# A minibinder for LINE-1 type transposase domain-containing 1

Target, from Notothenioidei, possibly a single domain of the protein: MSQLDARRETVNQFNKRLVAAETLAGDNFERITSTEKTVEILLTQNKSLLDRLDDMENRSRRVNLRIINIPEGSEKGRDPTEFISDLLMGSLGPDVLSKPPELERAHRSLAPRPGPGGRPRPFVICFHRFQEREKVLRWTRQHELKYRDTSLRVYPDVSAITAKKRAAFNKIKQALYQKGVKFRLLFPARLQVSFEDGTFTFETPEDAHAFYNERVMGKE

Starting binder: NDEEEDEFDKKIYKAFNKAMDAIDKLIDKYKKKFGPESEEYDDFMEDMPALMHLLHNFMEDRYRRRR

A model of the two together, with the target as the first chain:
């Protein structure tokens, strides 16, 4: 075999290896592209499912209130639902509530009972009727709700997702406040900004920050 | 051990109680300064449900972690 024939064979083997490597690289590129597309679809579906779950939770919580500071053990020996109904009736009086409010149920949160010196677990109150829930909430915003000598606090119930979404706006709210820009955080978690005679609404803190950086900081 | 966890729990409860007391005082200050029907008080109170949820969830997670 001549030296020339040996070099031809070597070049042919390199060419075969090059084609195989190019084919493998092409196959890997197609797999990466397909995977990236699937991830994008899954991320979009995940966001849609979380939004739907949050909407369902907020709708179910619409008739709920939470009552804070009722001493542990106050309901001992009684149906907790009747205890809360009677407490509300006794505190608000017949001029606000013509009869004890109709509650589907009332109970302490599912957390373990606190030790000595710990604050009482909240009560979760589920009204049958939204109007009665609204009467109670409105009254407690203007008047002190008391149980014996203890002042109570009353709040709407919110989903965990909504609570986290609202808290995520805290940094941008602080930035807007420092620049004197008027804003409101709308339920469940949409930031409304009043700027230059326009009103802008943002579903995410990232979009609100982009607006801030472009329109608010850019005009400094 | 159980003694170290009990000491940590006492510190967490004390911090939680202080936070709740501070929130109560702040609510009362807003109510007194602006009035219970003011837009300023209503806007402030709109964030309380989320804040209370996050605070109570923190305490509940502490108890569950001891299991």
């Amino acid at each position: 075999m001549s030296q020339l024939d040996a070099r031809r064979e070597t070049v042919n083997q390199f060419n075969k290896r090059l084609v195989a490597a190019e084919t493998l690289a092409g196959d890997n590129f197609e797999r990466i592209t397909s995977t990236e597309k699937t991830v994008e679809i899954l991320l979009t579906q995940n966001k849609s499912l979380l939004d739907r779950l949050d909407d369902m939770e907020n709708r179910s919580r619409r008739v709920n209130l939470r009552i804070i500071n009722i001493p542990e053990g106050s309901e001992k020996g009684r149906d907790p639902t009747e205890f809360i109904s009677d407490l509300l009736m006794g505190s608000l009086g017949p001029d606000v509530l013509s009869k004890p409010p109709e509650l589907e149920r009332a109970h302490r949160s599912l957390a373990p009972r606190p030790g000595p010196g710990g604050r009482p677990r909240p009560f979760v109150i589920c009204f049958h009727r939204f109007q009665e829930r609204e009467k109670v909430l409105r009254w407690t915003r203007q008047h002190e709700l008391k149980y014996r000598d203890t002042s109570l606090r009353v709040y709407p119930d919110v989903s965990a997702i909504t609570a986290k979404k609202r808290a995520a706006f805290n940094k941008i709210k602080q930035a807007l406040y420092q620049k004197g820009v008027k804003f409101r955080l709308l339920f469940p978690a949409r930031l409304q900004v009043s700027f230059e005679d326009g009103t802008f609404t943002f579903e995410t803190p990232e979009d609100a920050h982009a607006f801030y950086n472009e329109r608010v900081m850019g005009k400094e | 051990n159980d003694e170290e966890e009990d000491e940590f729990d006492k510190k967490i409860y004390k911090a939680f109680n202080k936070a709740m007391d501070a929130i109560d005082k702040l609510i009362d200050k807003y109510k007194k300064k602006f009035g219970p029907e003011s837009e300023e008080y209503d806007d402030f109170m709109e964030d309380m449900p989320a804040l209370m949820h996050l605070l109570h969830n923190f305490m509940e997670d502490r108890y569950r972690r001891r299991r």

The starting binder has two helices. The first brings Asp21, Asp24 and Asp28 to target Arg119 and Arg153. The second runs from the target's basic Arg141, Arg166 and Lys173, across Tyr155, Val158, Ala160 and Ala163, to a loop containing Ala111 and Pro112.

All structures and binding outcomes here are computed, and none has been tested experimentally. Each round mutates the incumbent, the best design so far, and is compared with it.

## Round 1: K31G/P36Y/H56M

The modeled complex suggests that K31G/P36Y/H56M loosens binding. In the incumbent, Lys31 and Pro36 lie by target Gln142, and binder His56 rests against target Pro122. The variant cannot be placed reliably, so its contacts offer no explanation, and the starting design stays.

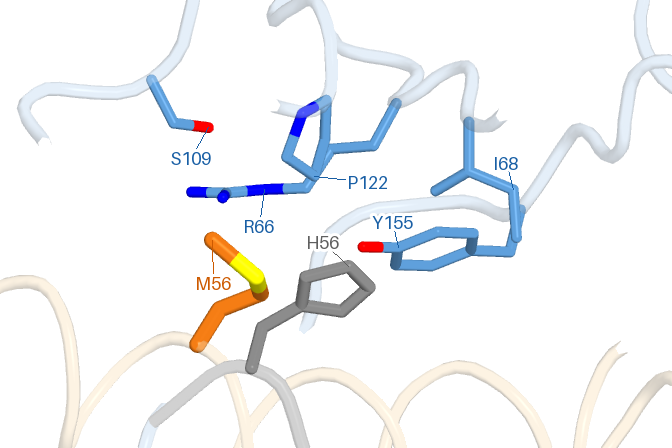
H56M near target Pro122 and Tyr155, with the old side chain gray, the new one orange and target residues blue. These views use one predicted model apiece and draw its polar contacts as dashes; a bond that most other predictions lack is treated as absent in the text.

## Round 2: D47E

The predicted affinity conferred by D47E exceeds the incumbent's. On the binder's second helix, Glu47 keeps the salt bridges that Asp47 makes with target Arg166 and Lys173. Its extra methylene may let the same charge reach these flexible partners more comfortably. This isolated mutation is carried forward.

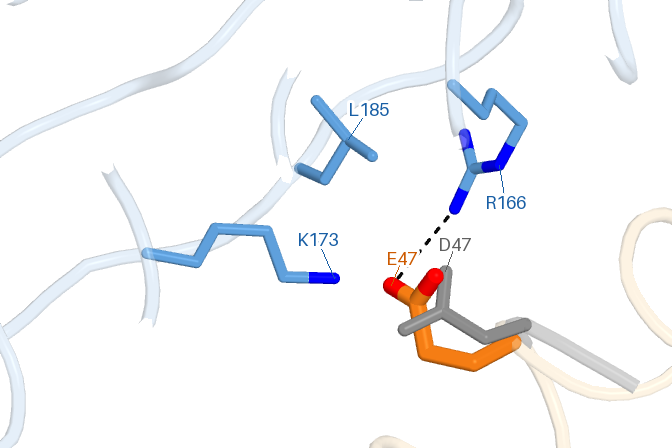
D47E with target Arg166, Lys173 and Leu185.

## Round 3: K31R/A50T/H53L

The K31R/A50T/H53L variant looks like a far worse binder in the prediction. Incumbent Lys31 hydrogen-bonds to the backbone of target Gln142, while binder Ala50 and His53 flank target Ala163. Branched threonine might fit poorly where alanine sits, but without a dependable model of the complex the cause stays open.

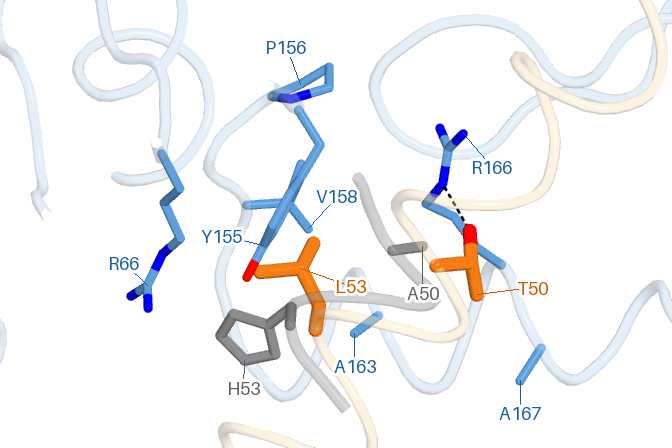
H53L and A50T near target Val158, Ala163 and Arg166.

## Round 4: N17H/D43P/M45F

Computationally, the binder carrying N17H/D43P/M45F binds very unfavorably compared with the incumbent. Before mutation, binder Asn17 hydrogen-bonds to the backbone of target Gly117, Asp43 pairs with target Arg184, and Met45 lies against target Arg141 and Tyr155. No trustworthy placement emerges for the variant. Proline lacks a backbone amide hydrogen and may disrupt the second helix, though its effect is not isolated.

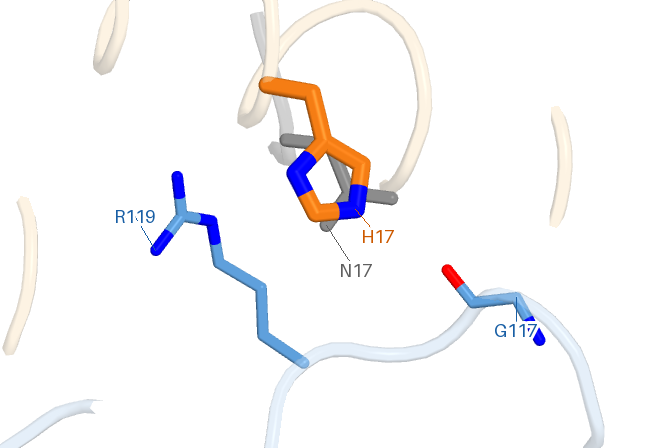
N17H near target Gly117 and Arg119, with the variant laid onto the earlier design's pose.

## Round 5: P49E/A50D/N57L

Set against the incumbent, P49E/A50D/N57L is judged better in predicted binding. All three sit on the binder's second helix. Glu49 trades proline's contacts with target Pro156 and Val158 for a salt bridge to Arg141 and contact with Tyr155. Binder Asp50 adds a salt bridge to target Arg166, which alanine only touches. Leu57 meets target Ala160, whereas Asn57 has no lasting partner.

The binder also repositions: its Asn17 and Met20 now hydrogen-bond to target Arg119, and its Glu40 reaches target Tyr177, while its Asp28 loses target Arg153. Charge pairing, nonpolar contact and a more regular helix could all contribute. The three mutations are kept together.

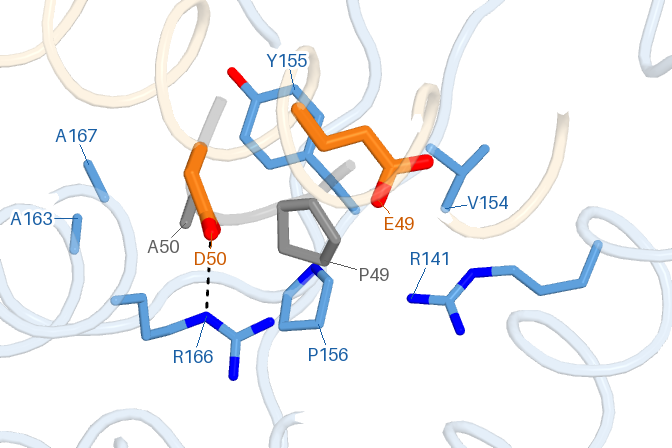
P49E and A50D with target Arg141, Tyr155 and Arg166.

## Round 6: M20V/D50E/M59Y

The model suggests that M20V/D50E/M59Y loosens binding greatly. Binder Val20 loses methionine's hold on target Arg119, and Glu50 leaves target Arg166 for Ala167 and Asn170. Binder Tyr59 engages target Ala111 and Pro112 more fully than methionine does. However, the binder moves, and its Asn17 and Asp21 release Arg119 too. Losses along the first helix plausibly outweigh the new contacts.

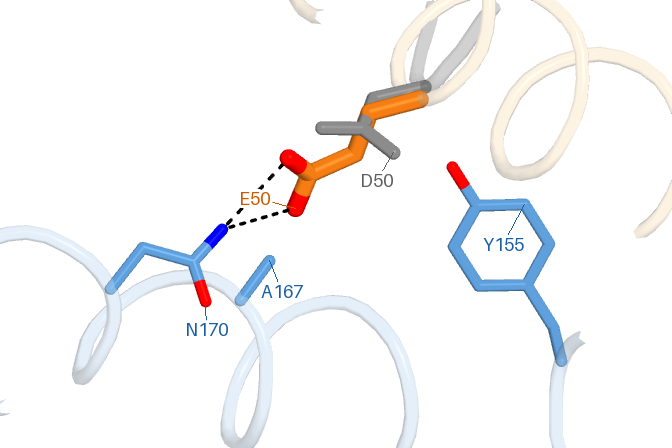
D50E near target Ala167 and Asn170, with the old binder laid onto the new pose.

## Round 7: Y41D/H53S/Y63H

The computed affinity of Y41D/H53S/Y63H trails the incumbent's. Binder His53 lies against target Arg66, Tyr155 and Val158 and hydrogen-bonds to the Val158 backbone, whereas serine retains only Tyr155. Binder Asp41 gives up a faint contact with target Arg153, and His63 keeps tyrosine's partners, target Leu110, Ala111 and Pro112. An underfilled space at position 53 is a plausible cause, though unproven.

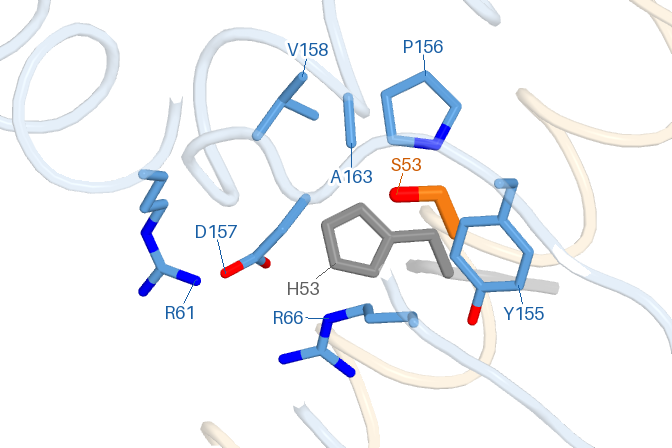
H53S among target Arg66, Tyr155 and Val158.

## Round 8: F34Y/L54M/E60Q

As modeled, F34Y/L54M/E60Q looks like a much poorer binder than the incumbent. Binder position 34 still only grazes target Tyr177, and position 54 still meets target Ala163 and Lys164. The clearest change is at binder Glu60, which has a salt bridge to target Arg66 and a hydrogen bond to Ser109. Neutral glutamine keeps just a hydrogen bond to Arg66. The missing charge may matter, although binder Asn17 also loses its bond to target Arg119.

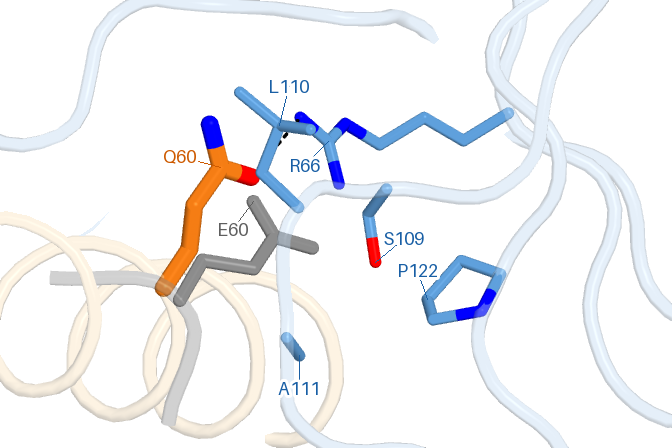
E60Q with target Arg66 and Ser109.

## Round 9: M52F/L57M/R67K

In the calculation, M52F/L57M/R67K binds unfavorably compared with the incumbent. Binder Phe52 retains target Ile68 but exchanges Arg153 for Tyr155. Binder Met57 adds target Ser159 to Ala160, and the terminal Lys67 drops a glancing contact with target Leu110. These modest changes explain little, but the loss of the salt bridge between binder Glu46 and target Lys173 may contribute.

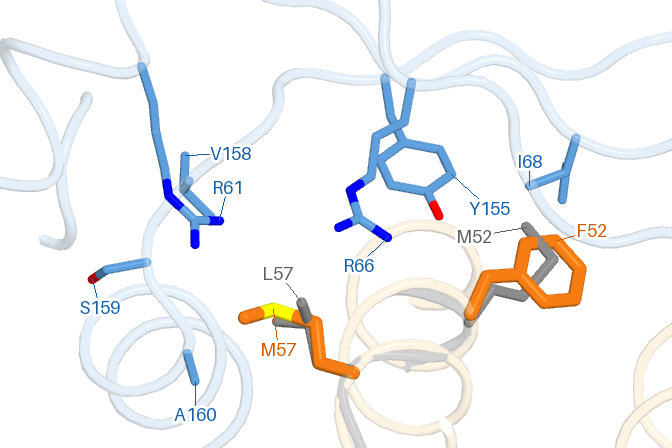
L57M and M52F near target Ile68, Tyr155, Ser159 and Ala160.

## Round 10: D21A/L54Y/E60Y

Predicted binding for D21A/L54Y/E60Y is judged far worse than the incumbent's. Binder Ala21 forfeits the salt bridge to target Arg119, and bulky Tyr54 only skims target Ala163 and Lys164. Binder Tyr60 abandons target Arg66 and Ser109 for Ala111 and Pro122. The binder settles differently, gaining contacts elsewhere but losing hydrogen bonds to Arg119. Removing acids that face arginines probably hurts, and so may the poorer fit at position 54.

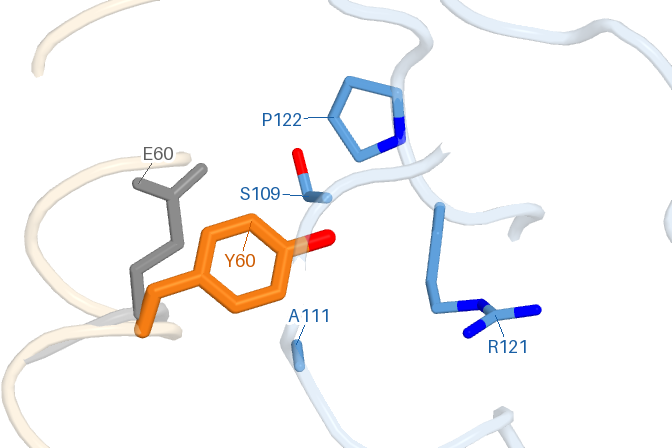
E60Y near target Ala111 and Pro122, with the old binder laid onto the new pose.

## Round 11: Y13E/P36R/M45L

The modeled complex suggests that Y13E/P36R/M45L tightens binding. On the binder's first helix, Glu13 replaces tyrosine's contact with target Pro114 by a hydrogen bond to the Gly115 backbone. Arg36, in the binder's connecting loop, brushes target Thr140 through Glu144, where proline has no consistent partner. Binder Leu45 stays marginal, near target Arg141 and Arg153. The new hydrogen bond may help, but none of these mutations is isolated. All three are carried forward, although binder Glu46 loses its pairing with target Lys173.

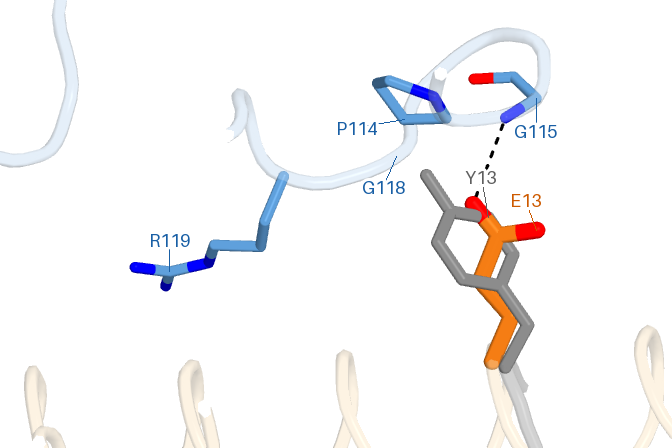
Y13E beside target Pro114 and Gly115.

## Round 12: R67E

The predicted affinity with R67E roughly equals the incumbent's. Neither residue holds a persistent target contact at the binder's C-terminus, which probably explains why reversing the charge matters so little. Arg67 stays.

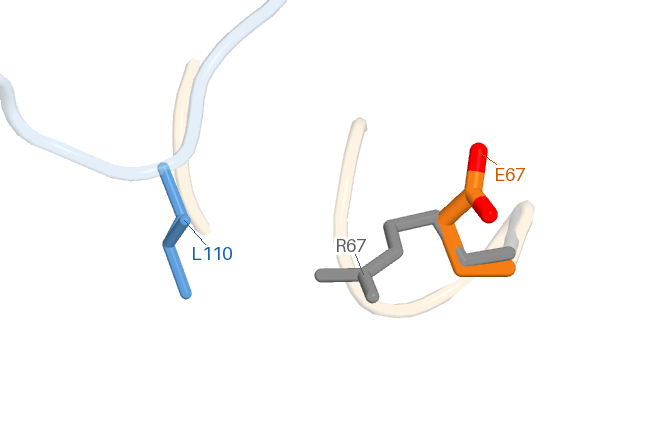
R67E with target Leu110.

## Round 13: D24E/D50E/Y63R

The D24E/D50E/Y63R variant looks like a worse binder in the model. Binder Glu24 keeps its salt bridges to target Arg119 and Arg153 and adds a hydrogen bond to Asn69, while Glu50 still pairs with target Arg166. Binder Arg63 loses tyrosine's contact with target Leu110. Elsewhere, binder Asp28 regains target Arg153, but Glu13 and Met20 lose their hydrogen bonds to target Gly115 and Arg119. Preserving salt bridges with longer acids evidently does not guarantee a gain.

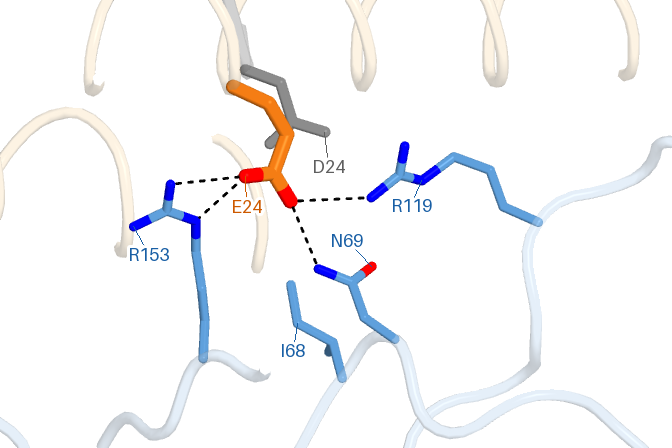
D24E with target Asn69, Arg119 and Arg153.

## Round 14: F16H/R36Y/H53L

Computationally, the binder carrying F16H/R36Y/H53L binds comparably to the incumbent. Binder His16 loses phenylalanine's contact with target Arg119, while Tyr36 settles against target Gln142. Binder Leu53 keeps histidine's neighbors, target Arg66, Tyr155, Asp157 and Val158, without the hydrogen bond. Bulk may therefore matter more than polarity there, unless other changes compensate. Binder Asn17 and Met20 lose their hydrogen bonds to Arg119, so those appear dispensable in this setting. The incumbent stays.

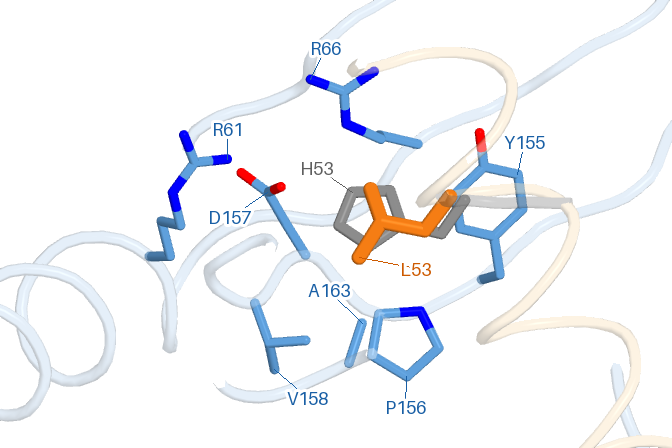
H53L among target Arg66, Tyr155, Asp157 and Val158.

## Round 15: H56D/Y63R/R67Q

Against the incumbent, H56D/Y63R/R67Q is judged worse in predicted binding. Binder Asp56 keeps target Pro122 and adds a hydrogen bond to Tyr155. Binder Arg63 keeps tyrosine's partners and bonds to the backbone of target Ala111, while position 67 remains unengaged. However, binder Phe16 and Met20 lose interactions with target Arg119, and Glu60 loses its bond to target Ser109. These losses may offset the local gains.

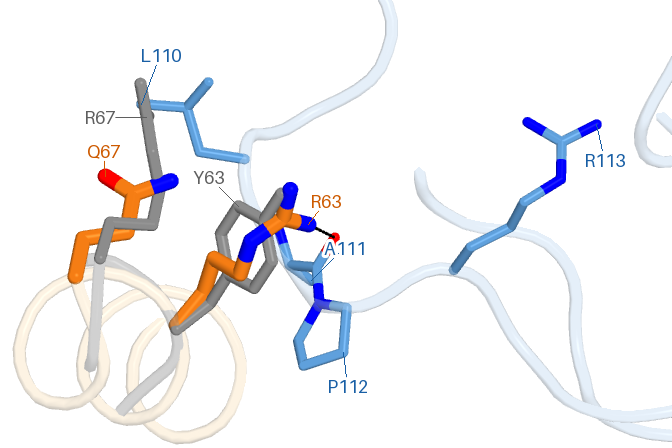
Y63R and R67Q near target Leu110, Ala111 and Pro112.

## The resulting design

The best design is the round 11 variant: NDEEEDEFDKKIEKAFNKAMDAIDKLIDKYKKKFGRESEEYDDFLEEMEDLMHLLHLFMEDRYRRRR

It carries Y13E/P36R/M45L/D47E/P49E/A50D/N57L. Its interface is modeled with confidence, and it is predicted to bind far better than the start.

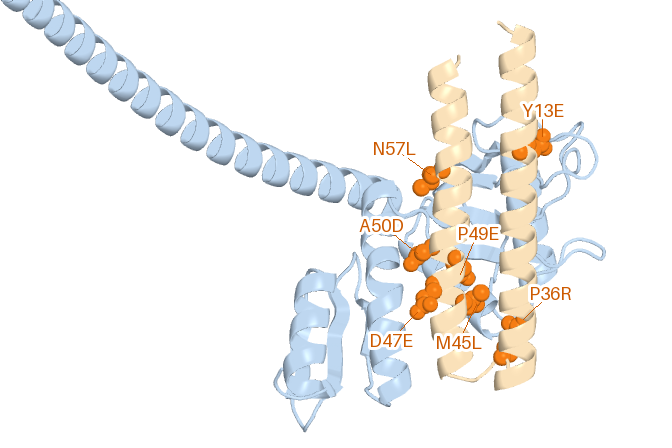
The whole final complex, with the target pale blue, the binder pale orange and side chains that differ from the start as orange spheres.

## What this target wants

The predictions favor acids placed against the target's basic residues. On the binder's first helix, Asp21 and Asp24 meet target Arg119, with Asp24 also reaching Arg153. On the second, Glu46 and Asp50 pair with target Arg166, Glu47 with Lys173, Glu49 with Arg141 and Glu60 with Arg66. Length appears to matter too: glutamate is preferred at position 47, the only gain traced to a single mutation, while both variants with Glu50 fall behind.

Around these charges, the models favor close-fitting side chains: binder Met20 against target Arg119, histidine or perhaps leucine at 53 over target Tyr155 and Val158, Leu54 and Leu57 by target Ala163 and Ala160, and Tyr63 along the target's Leu110 to Pro112 loop. Binder position 67 tolerates a charge reversal.

The predictions argue against removing the acids at binder positions 21 and 60, shrinking residues 20 or 53, replacing Leu54 or Tyr63, or introducing proline into the second helix. Each of these cautions rests on combined mutations, so the individual costs remain uncertain.